# Nanobody swaps against a rhodanese domain protein

The site on this rhodanese domain protein from Lachnoclostridium phytofermentans mixes aliphatic and aromatic side chains with lysines, acidic residues and exposed backbone. A binder has to cover the nonpolar surface while accommodating the polar groups around it. All structures and binding outcomes described here come from computation, and none is an experimental measurement.

Target sequence: MYFEGVRLDEISRYIDRKDAIIVDLRKKEDYDKGHIPNAVSVPYTSSEELAEKVRYFKVIILYCYRGNLSMLAARDLSGIQGKVYHICGGIHAYPYRLER

Starting nanobody: QVQLQESGGGLVEAGGSLRLSCLGSGLTSSLFMMGWFRQAPGKEREFVASIYWRGDFTNYADSVKGRFTISRDNAKNTVYLQMSSLKPEDTAVYYCAGMDRSGDYVWGQGTQVTVSS

A model of the two together, with the target as the first chain:
């Protein structure tokens, strides 16, 4: 299992992929105020709960506010075969239009 | 609230074709992605195909590319899986599934597909 950081200018390659899931680990309230396009809201509780939601995807992209939680969540994610990425700098560093 | 109902499974000879249907009811507009998964006895459930609710993007497991086609009819709230060139290793229970914006899955009950040699 791999994980690595995704650069901000590379994220557009993943937004529309059907075999990729983008996961917003922030609180639901913050997701509702604006999120990366096509992201699902999965406020982080445990690696086990996260794994159940993402296990069928070939590419998994995690993000949080500034990247620390999503990096740790990516590292701790187990029991899945997909490639796991996190967004360096979190949504704070995302320079494009957010979806609501 | 959202319910998915599969149909079209059955017994077919190798090389044959089947078309599976997945009828959605309830608040199906809450699903951003629909797909087909399958589970053979003693194996983990595996991805087969998906279709994005808002667009024409589709994806397939490598094992079915070129043989299976996923499609949808939004007017009928139905997603289809056209299966061709069936092989004994395609034998499984096939599940329709959808995912909402909270990452939660809605699953159908499954339909058995058996491919005899």
């Amino acid at each position: 299992m791999y994980f690595e950081g995704v650069r901000l200018d590379e994220i557009s390659r993943y937004i529309d992929r059907k075999d990729a899931i983008i996961v917003d680990l922030r609180k639901k309230e913050d997701y509702d105020k604006g999120h990366i396009p096509n992201a699902v809201s999965v406020p982080y509780t445990s690696s086990e709960e996260l794994a159940e939601k993402v296990r069928y995807f070939k590419v998994i992209i995690l993000y949080c506010y500034r990247g620390n939680l999503s990096m740790l969540a990516a590292r701790d994610l187990s029991g899945i075969q997909g490639k796991v990425y996190h967004i360096c700098g979190g949504i704070h560093a995302y320079p494009y239009r957010l979806e609501r | 609230q959202v319910q998915l109902q599969e149909s079209g499974g059955g017994l077919v000879e190798a090389g044959g074709s089947l078309r599976l249907s997945c009828l959605g009811s309830g608040l199906t507009s809450s699903l951003f992605m629909m797909g087909w998964f399958r589970q053979a006895p003693g194996k983990e459930r595996e991805f087969v195909a998906s279709i994005y609710w808002r667009g024409d993007f589709t994806n397939y497991a490598d094992s079915v590319k070129g043989r299976f086609t996923i499609s949808r009819d939004n007017a009928k709230n139905t997603v289809y899986l056209q299966m061709s060139s069936l092989k004994p290793e395609d034998t499984a229970v096939y599940y329709c599934a959808g995912m909402d914006r909270s990452g939660d899955y809605v699953w159908g009950q499954g339909t058995q597909v058996t491919v005899s040699s």

Residues are numbered sequentially along each chain, not by an antibody scheme. All swaps are in the binder, and each step is made on and compared with the current lead, initially the starting design.

## Step 1: Y105K

Binder Y105, in CDR3, packs against target K53 and Y56 and hydrogen-bonds to the K53 backbone. Lysine here is predicted to weaken binding greatly, and no reliable complex emerges. The swap probably fails by trading aromatic packing for a positive charge beside a target lysine.

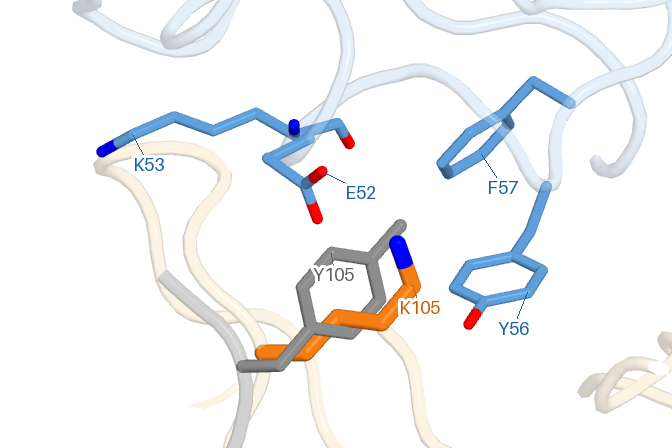
Y105K overlaid on the earlier pose near target K53 and Y56, with the old side chain gray, the new one orange and target residues blue. These views use one predicted model apiece and draw its polar contacts as dashes; only those that persist from model to model count as bonds in the text.

## Step 2: S50N/N59D/S102I/Y105K

In CDR2, S50 has no persistent contact and N59 grazes target K18 and D19. In CDR3, the S102 backbone hydrogen-bonds to target K53, and Y105 lies against K53 and Y56. The variant scores far below the lead, without a dependable pose. Y105K could explain this alone, so the other swaps cannot be judged.

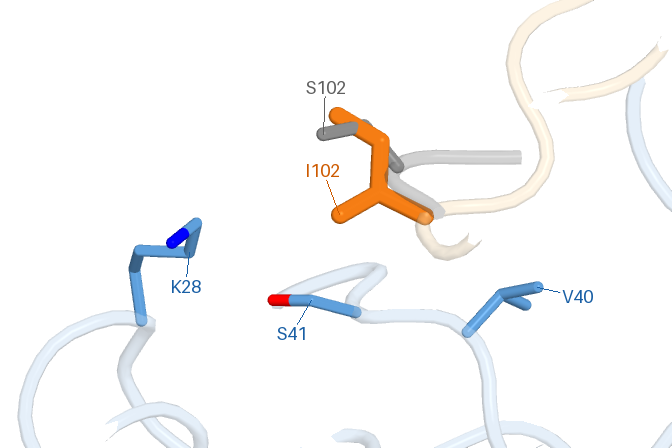
S102I overlaid on the earlier pose, with target K28, V40 and S41.

## Step 3: M33L/W53L/M99R/G103S

M33 in CDR1 rests on target F57, and M99 in CDR3 on target I21 and F57. Binder W53 brushes target K18, and G103 only skims V40, V42 and K53. Predicted binding is sharply reduced and the pose becomes uncertain. Arginine may suit the nonpolar surroundings of position 99 poorly, though its effect is not isolated.

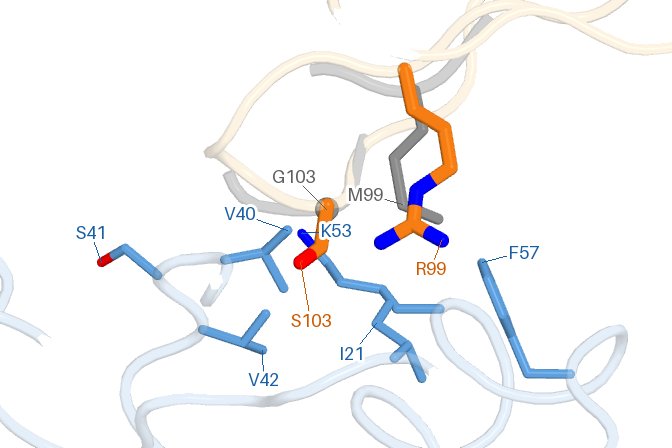
M99R and G103S overlaid on the earlier pose, with target I21, V40, V42 and F57.

## Step 4: Y52T/T58W/N59Y/D104G

In CDR2, Y52 packs against target K18, which T58 and N59 touch lightly. D104 in CDR3 forms a salt bridge with target K53. Predicted affinity is much lower, with no convincing placement. Losing the ring at 52 or the carboxylate at 104 could each contribute.

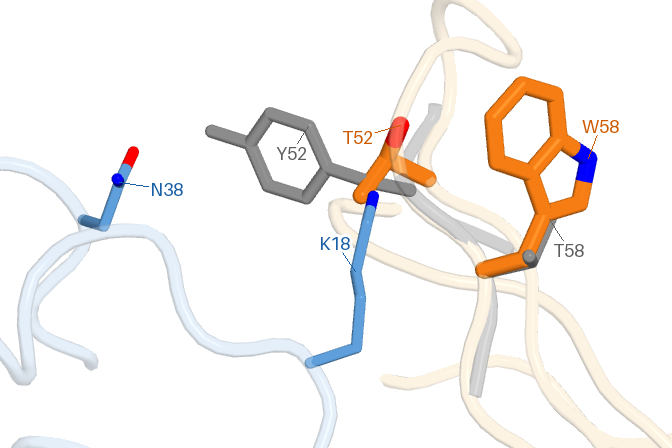
Y52T and T58W overlaid on the earlier pose, with target K18 and N38.

## Step 5: S50I/I51V/D100Y/G103I

Binder S50 and I51 make no lasting contact, D100 grazes target V40, and G103 sits loosely by V40, V42 and K53. The combination is expected to reduce affinity severely and gives no reliable pose. Such sparse original contacts do not explain the loss.

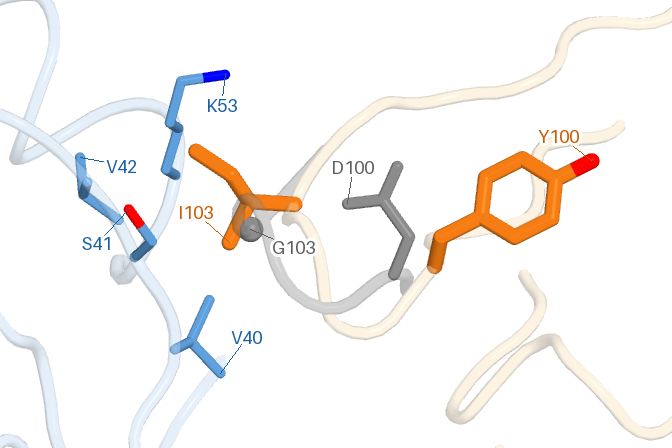
G103I and D100Y with target V40, S41, V42 and K53.

## Step 6: F57L/N59R/G103E/Y105K

Binder F57, in CDR2, packs against target D16 and K18. N59 and G103 make only glancing contacts, while Y105 engages target K53 and Y56. This set scores far below the lead, and its placement is unresolved. Y105K again obscures whatever the accompanying swaps do.

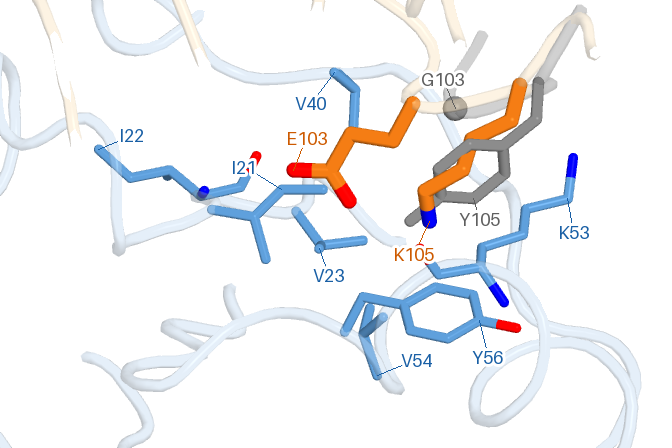
G103E and Y105K overlaid on the earlier pose, with target I21, V40, K53 and Y56.

## Step 7: G103S

G103 has no side chain to offer the nearby target V40, V42 and K53. With serine, predicted binding is reduced and no trustworthy pose results. A small hydroxyl group is probably a poor partner for the valines.

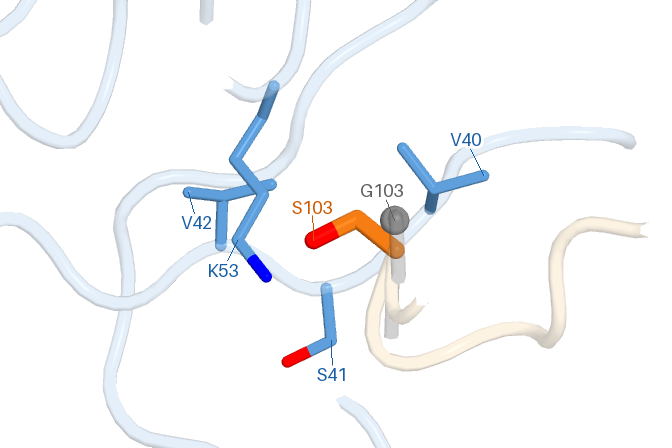
G103S with target V40, S41, V42 and K53.

## Step 8: G103L

The same glycine, loosely adjoining target V40, V42 and K53, becomes leucine. This is predicted to strengthen binding greatly, and the variant becomes the current lead. L103 packs against all of these and target F57, apparently filling a nonpolar space that glycine leaves open. The gain comes even though binder Y52 stops packing on target K18, and M99 on target F57.

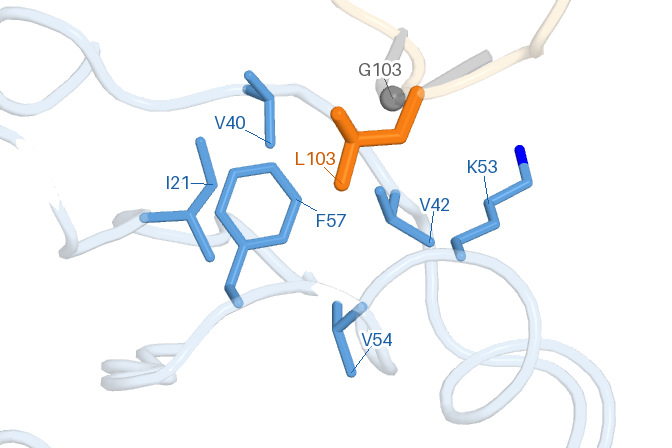
G103L with target I21, V40, V42, K53 and F57.

## Step 9: N59K

In the current lead, binder N59 packs against target K18 and D19. Lysine makes predicted affinity much lower and leaves the pose undetermined. Repulsion from target K18 and K58 is a plausible cause.

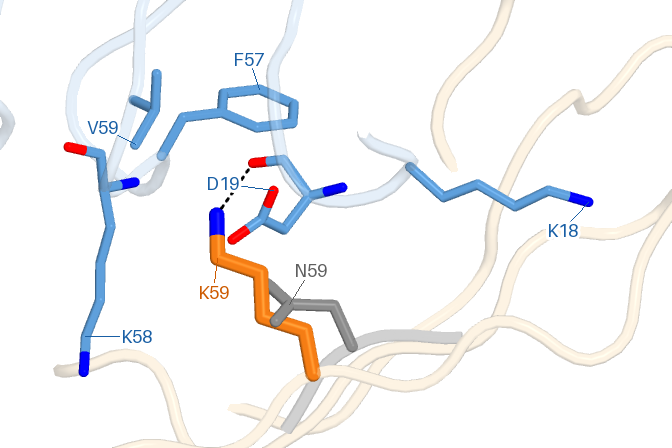
N59K with target K18, D19 and K58.

## Step 10: R54S

R54 in CDR2 hydrogen-bonds to target N38 and forms a salt bridge with E99. The serine variant scores far below the lead and has no credible pose. Serine is short and uncharged, so it probably replaces neither interaction.

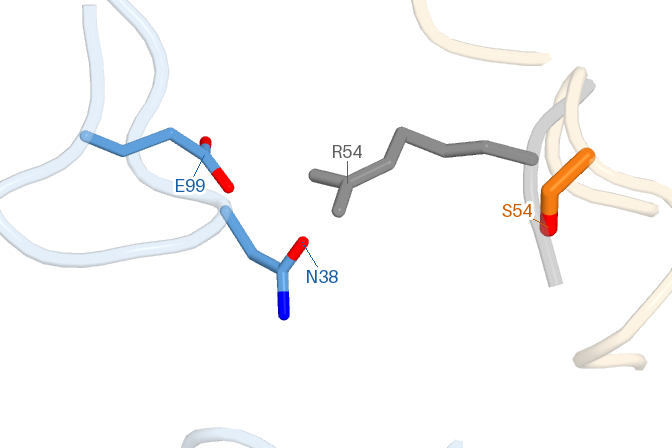
R54S overlaid on the earlier pose, with target N38 and E99.

## Step 11: N59D/M99I/R101Y/L103V

Binder N59 lies against target K18 and D19, and M99 now has no stable contact. R101, in CDR3, pairs backbone to backbone with target S41, hydrogen-bonds to the A39 backbone and forms a salt bridge with E99. L103 packs against target V40, V42, K53 and F57. Predicted binding is improved, and all four swaps enter the current lead.

D59 forms a salt bridge with target K58, while binder D62 loses its own. I99 brushes target F57, Y101 retains only the S41 pairing, and V103 packs against target I21, V40, V42 and K53. Binder F32 gains packing on target I21 and F57, and Y52 bonds to the K18 backbone. An acid at 59 fits the earlier penalty for lysine, but no single swap can be credited.

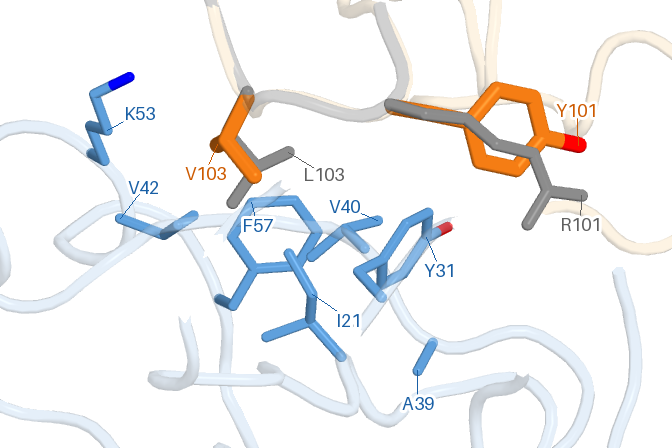
L103V and R101Y with target I21, Y31, A39, V40, V42 and K53.

## Step 12: F32A/F57D/Y101E/D104W

F32 in CDR1 covers target I21, V40 and F57, and binder F57 rests on target K18 and D19. Y101 pairs with the target S41 backbone, and D104 with the K53 charge. These swaps are expected to reduce affinity sharply, and no reliable complex is found. Stripping away aromatic packing and a salt bridge together probably costs too much.

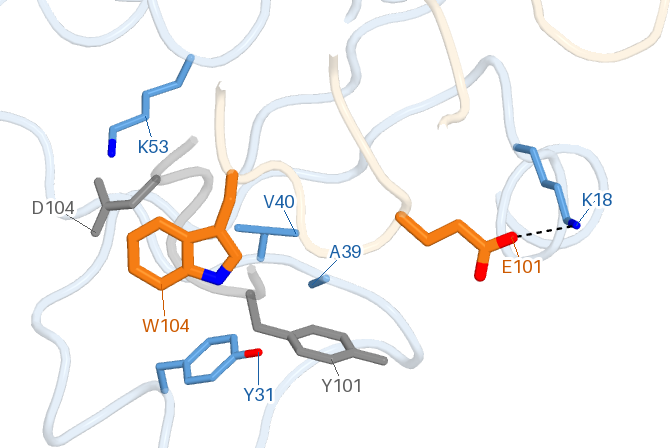
D104W and Y101E with target Y31, A39, V40 and K53.

## Step 13: Y105D

Y105 still packs against target K53 and Y56 and bonds to the K53 backbone. With aspartate, predicted affinity is far lower and the pose is uncertain. Since both charges fare badly here, the lost tyrosine contacts are a likelier explanation than repulsion alone.

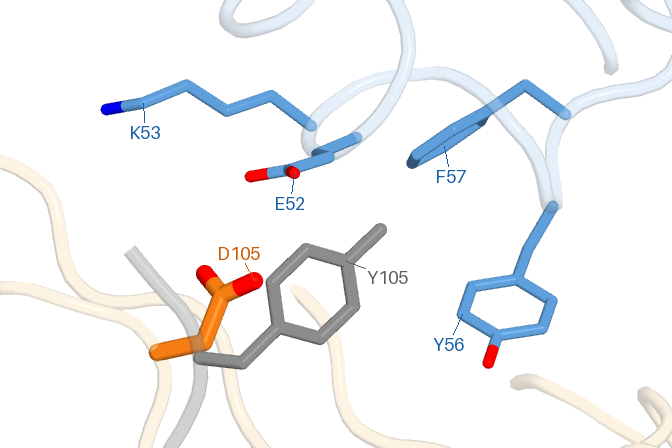
Y105D overlaid on the earlier pose, with target E52, K53 and Y56.

## Step 14: V103G

V103 sits against target I21, V40, V42 and K53. Restoring glycine is predicted to weaken binding greatly. G103 merely skims V40, V42 and K53. Binder Y52 shifts its backbone partner from target K18 to R17, D59 packs on K18 and I99 on target F57, but these adjustments apparently cannot replace the lost nonpolar side chain.

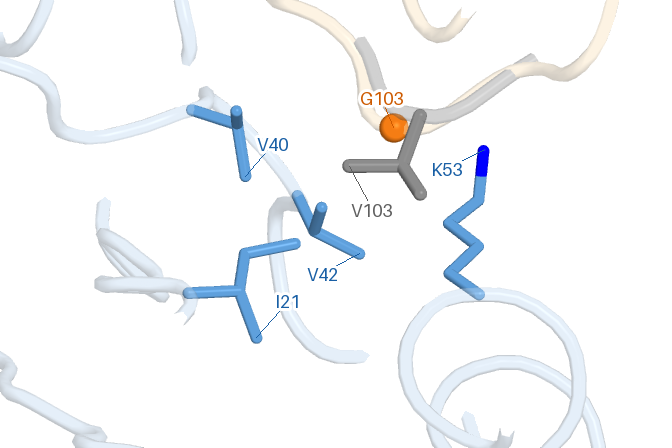
V103G with target I21, V40, V42 and K53.

## Step 15: V103I

Isoleucine adds one carbon to the valine that contacts target I21, V40, V42 and K53. It scores below the lead. I103 reaches target F57 instead of I21 and gains a backbone hydrogen bond to K53, while binder F32 loses its packing on target F57. The extra bulk may disturb how neighboring side chains share this patch.

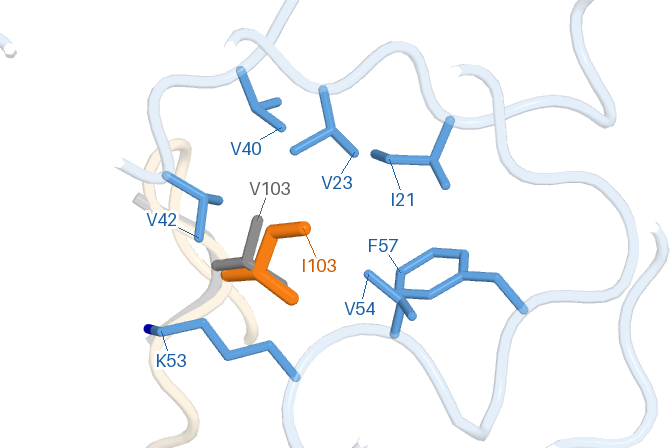
V103I with target I21, V40, V42, K53 and F57.

## Step 16: Y52R

Binder Y52 packs against target K18 and hydrogen-bonds to its backbone. Arginine is expected to enhance affinity, and this variant becomes the current lead. R52 gives up those contacts and bonds to the backbone of target A20. Its long, flexible side chain may reach a better-placed carbonyl there.

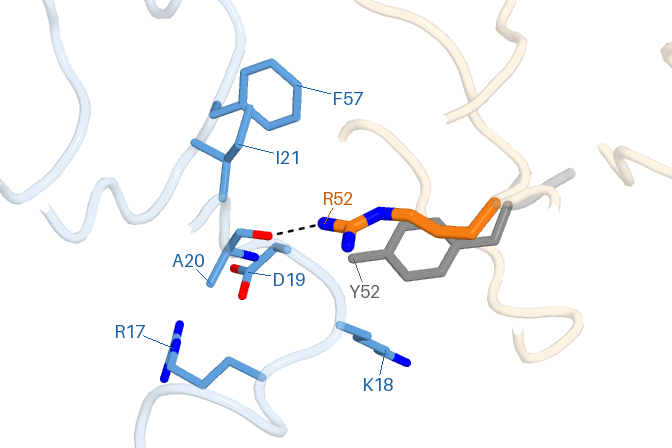
Y52R with target K18, D19, A20 and I21.

## Step 17: S102P

Binder S102 uses its backbone to hydrogen-bond to target K53. With proline, predicted binding is greatly reduced and no dependable pose remains. Proline restricts the backbone and lacks an amide hydrogen, which may disrupt this closely engaged stretch of CDR3.

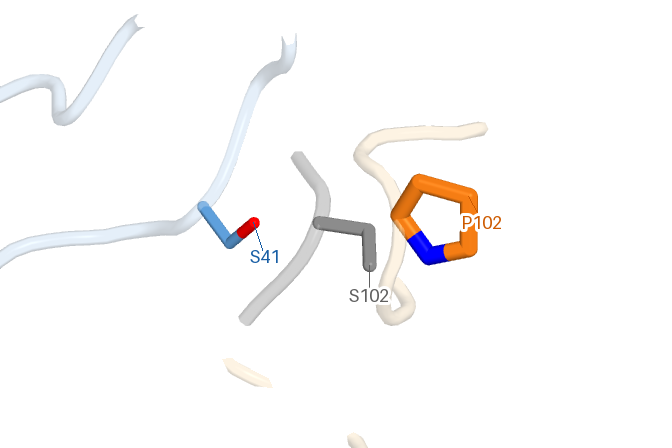
S102P with target S41.

## Step 18: Y101N

Binder Y101 pairs backbone to backbone with target S41. Predicted affinity is lower with asparagine. N101 preserves that pairing, so the contacts do not account for the difference.

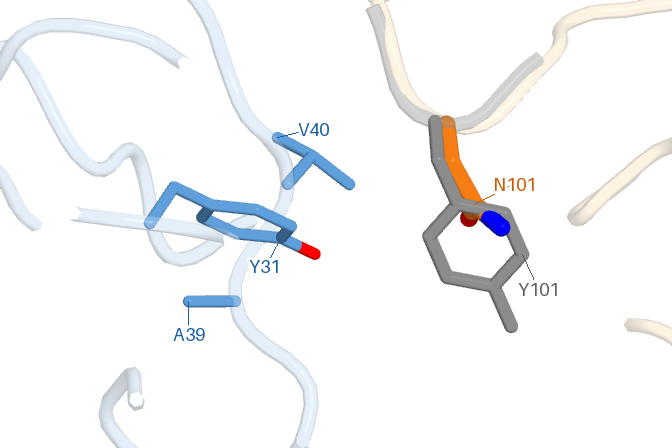
Y101N with target Y31, A39 and V40.

## The resulting design

The best design is the lead from step 16, carrying Y52R/N59D/M99I/R101Y/G103V relative to the start. It scores far above the starting nanobody, and its interface is modelled with confidence.

Final sequence: QVQLQESGGGLVEAGGSLRLSCLGSGLTSSLFMMGWFRQAPGKEREFVASIRWRGDFTDYADSVKGRFTISRDNAKNTVYLQMSSLKPEDTAVYYCAGIDYSVDYVWGQGTQVTVSS

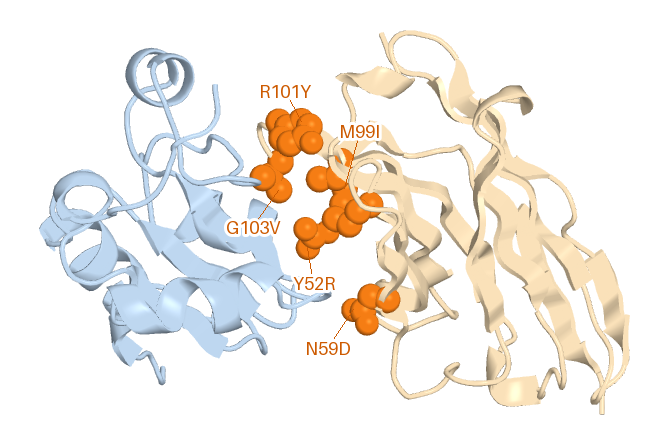
The final complex, with the target pale blue, the binder pale orange and side chains that differ from the start as orange spheres.

## What this target wants from a binder

The predictions favor a moderately sized aliphatic side chain at binder position 103, against target I21, V40, V42 and K53. Leucine far outscores glycine on the starting design, and valine outscores both glycine and isoleucine later. Tyrosine is favored at 105, against target K53 and Y56, and over asparagine at 101, whose backbone pairs with target S41. Binder F32, M33, F37 and F57 add packing, although none is tested alone.

Around this core, the predictions favor arginine at 54 for target E99 and at 52 for the A20 backbone. Acids at 59 and 104 pair with target K58 and K53, though their individual contributions are not isolated. The predictions argue against glycine or serine at 103, lysine or aspartate at 105, lysine at 59, serine at 54 and proline at 102.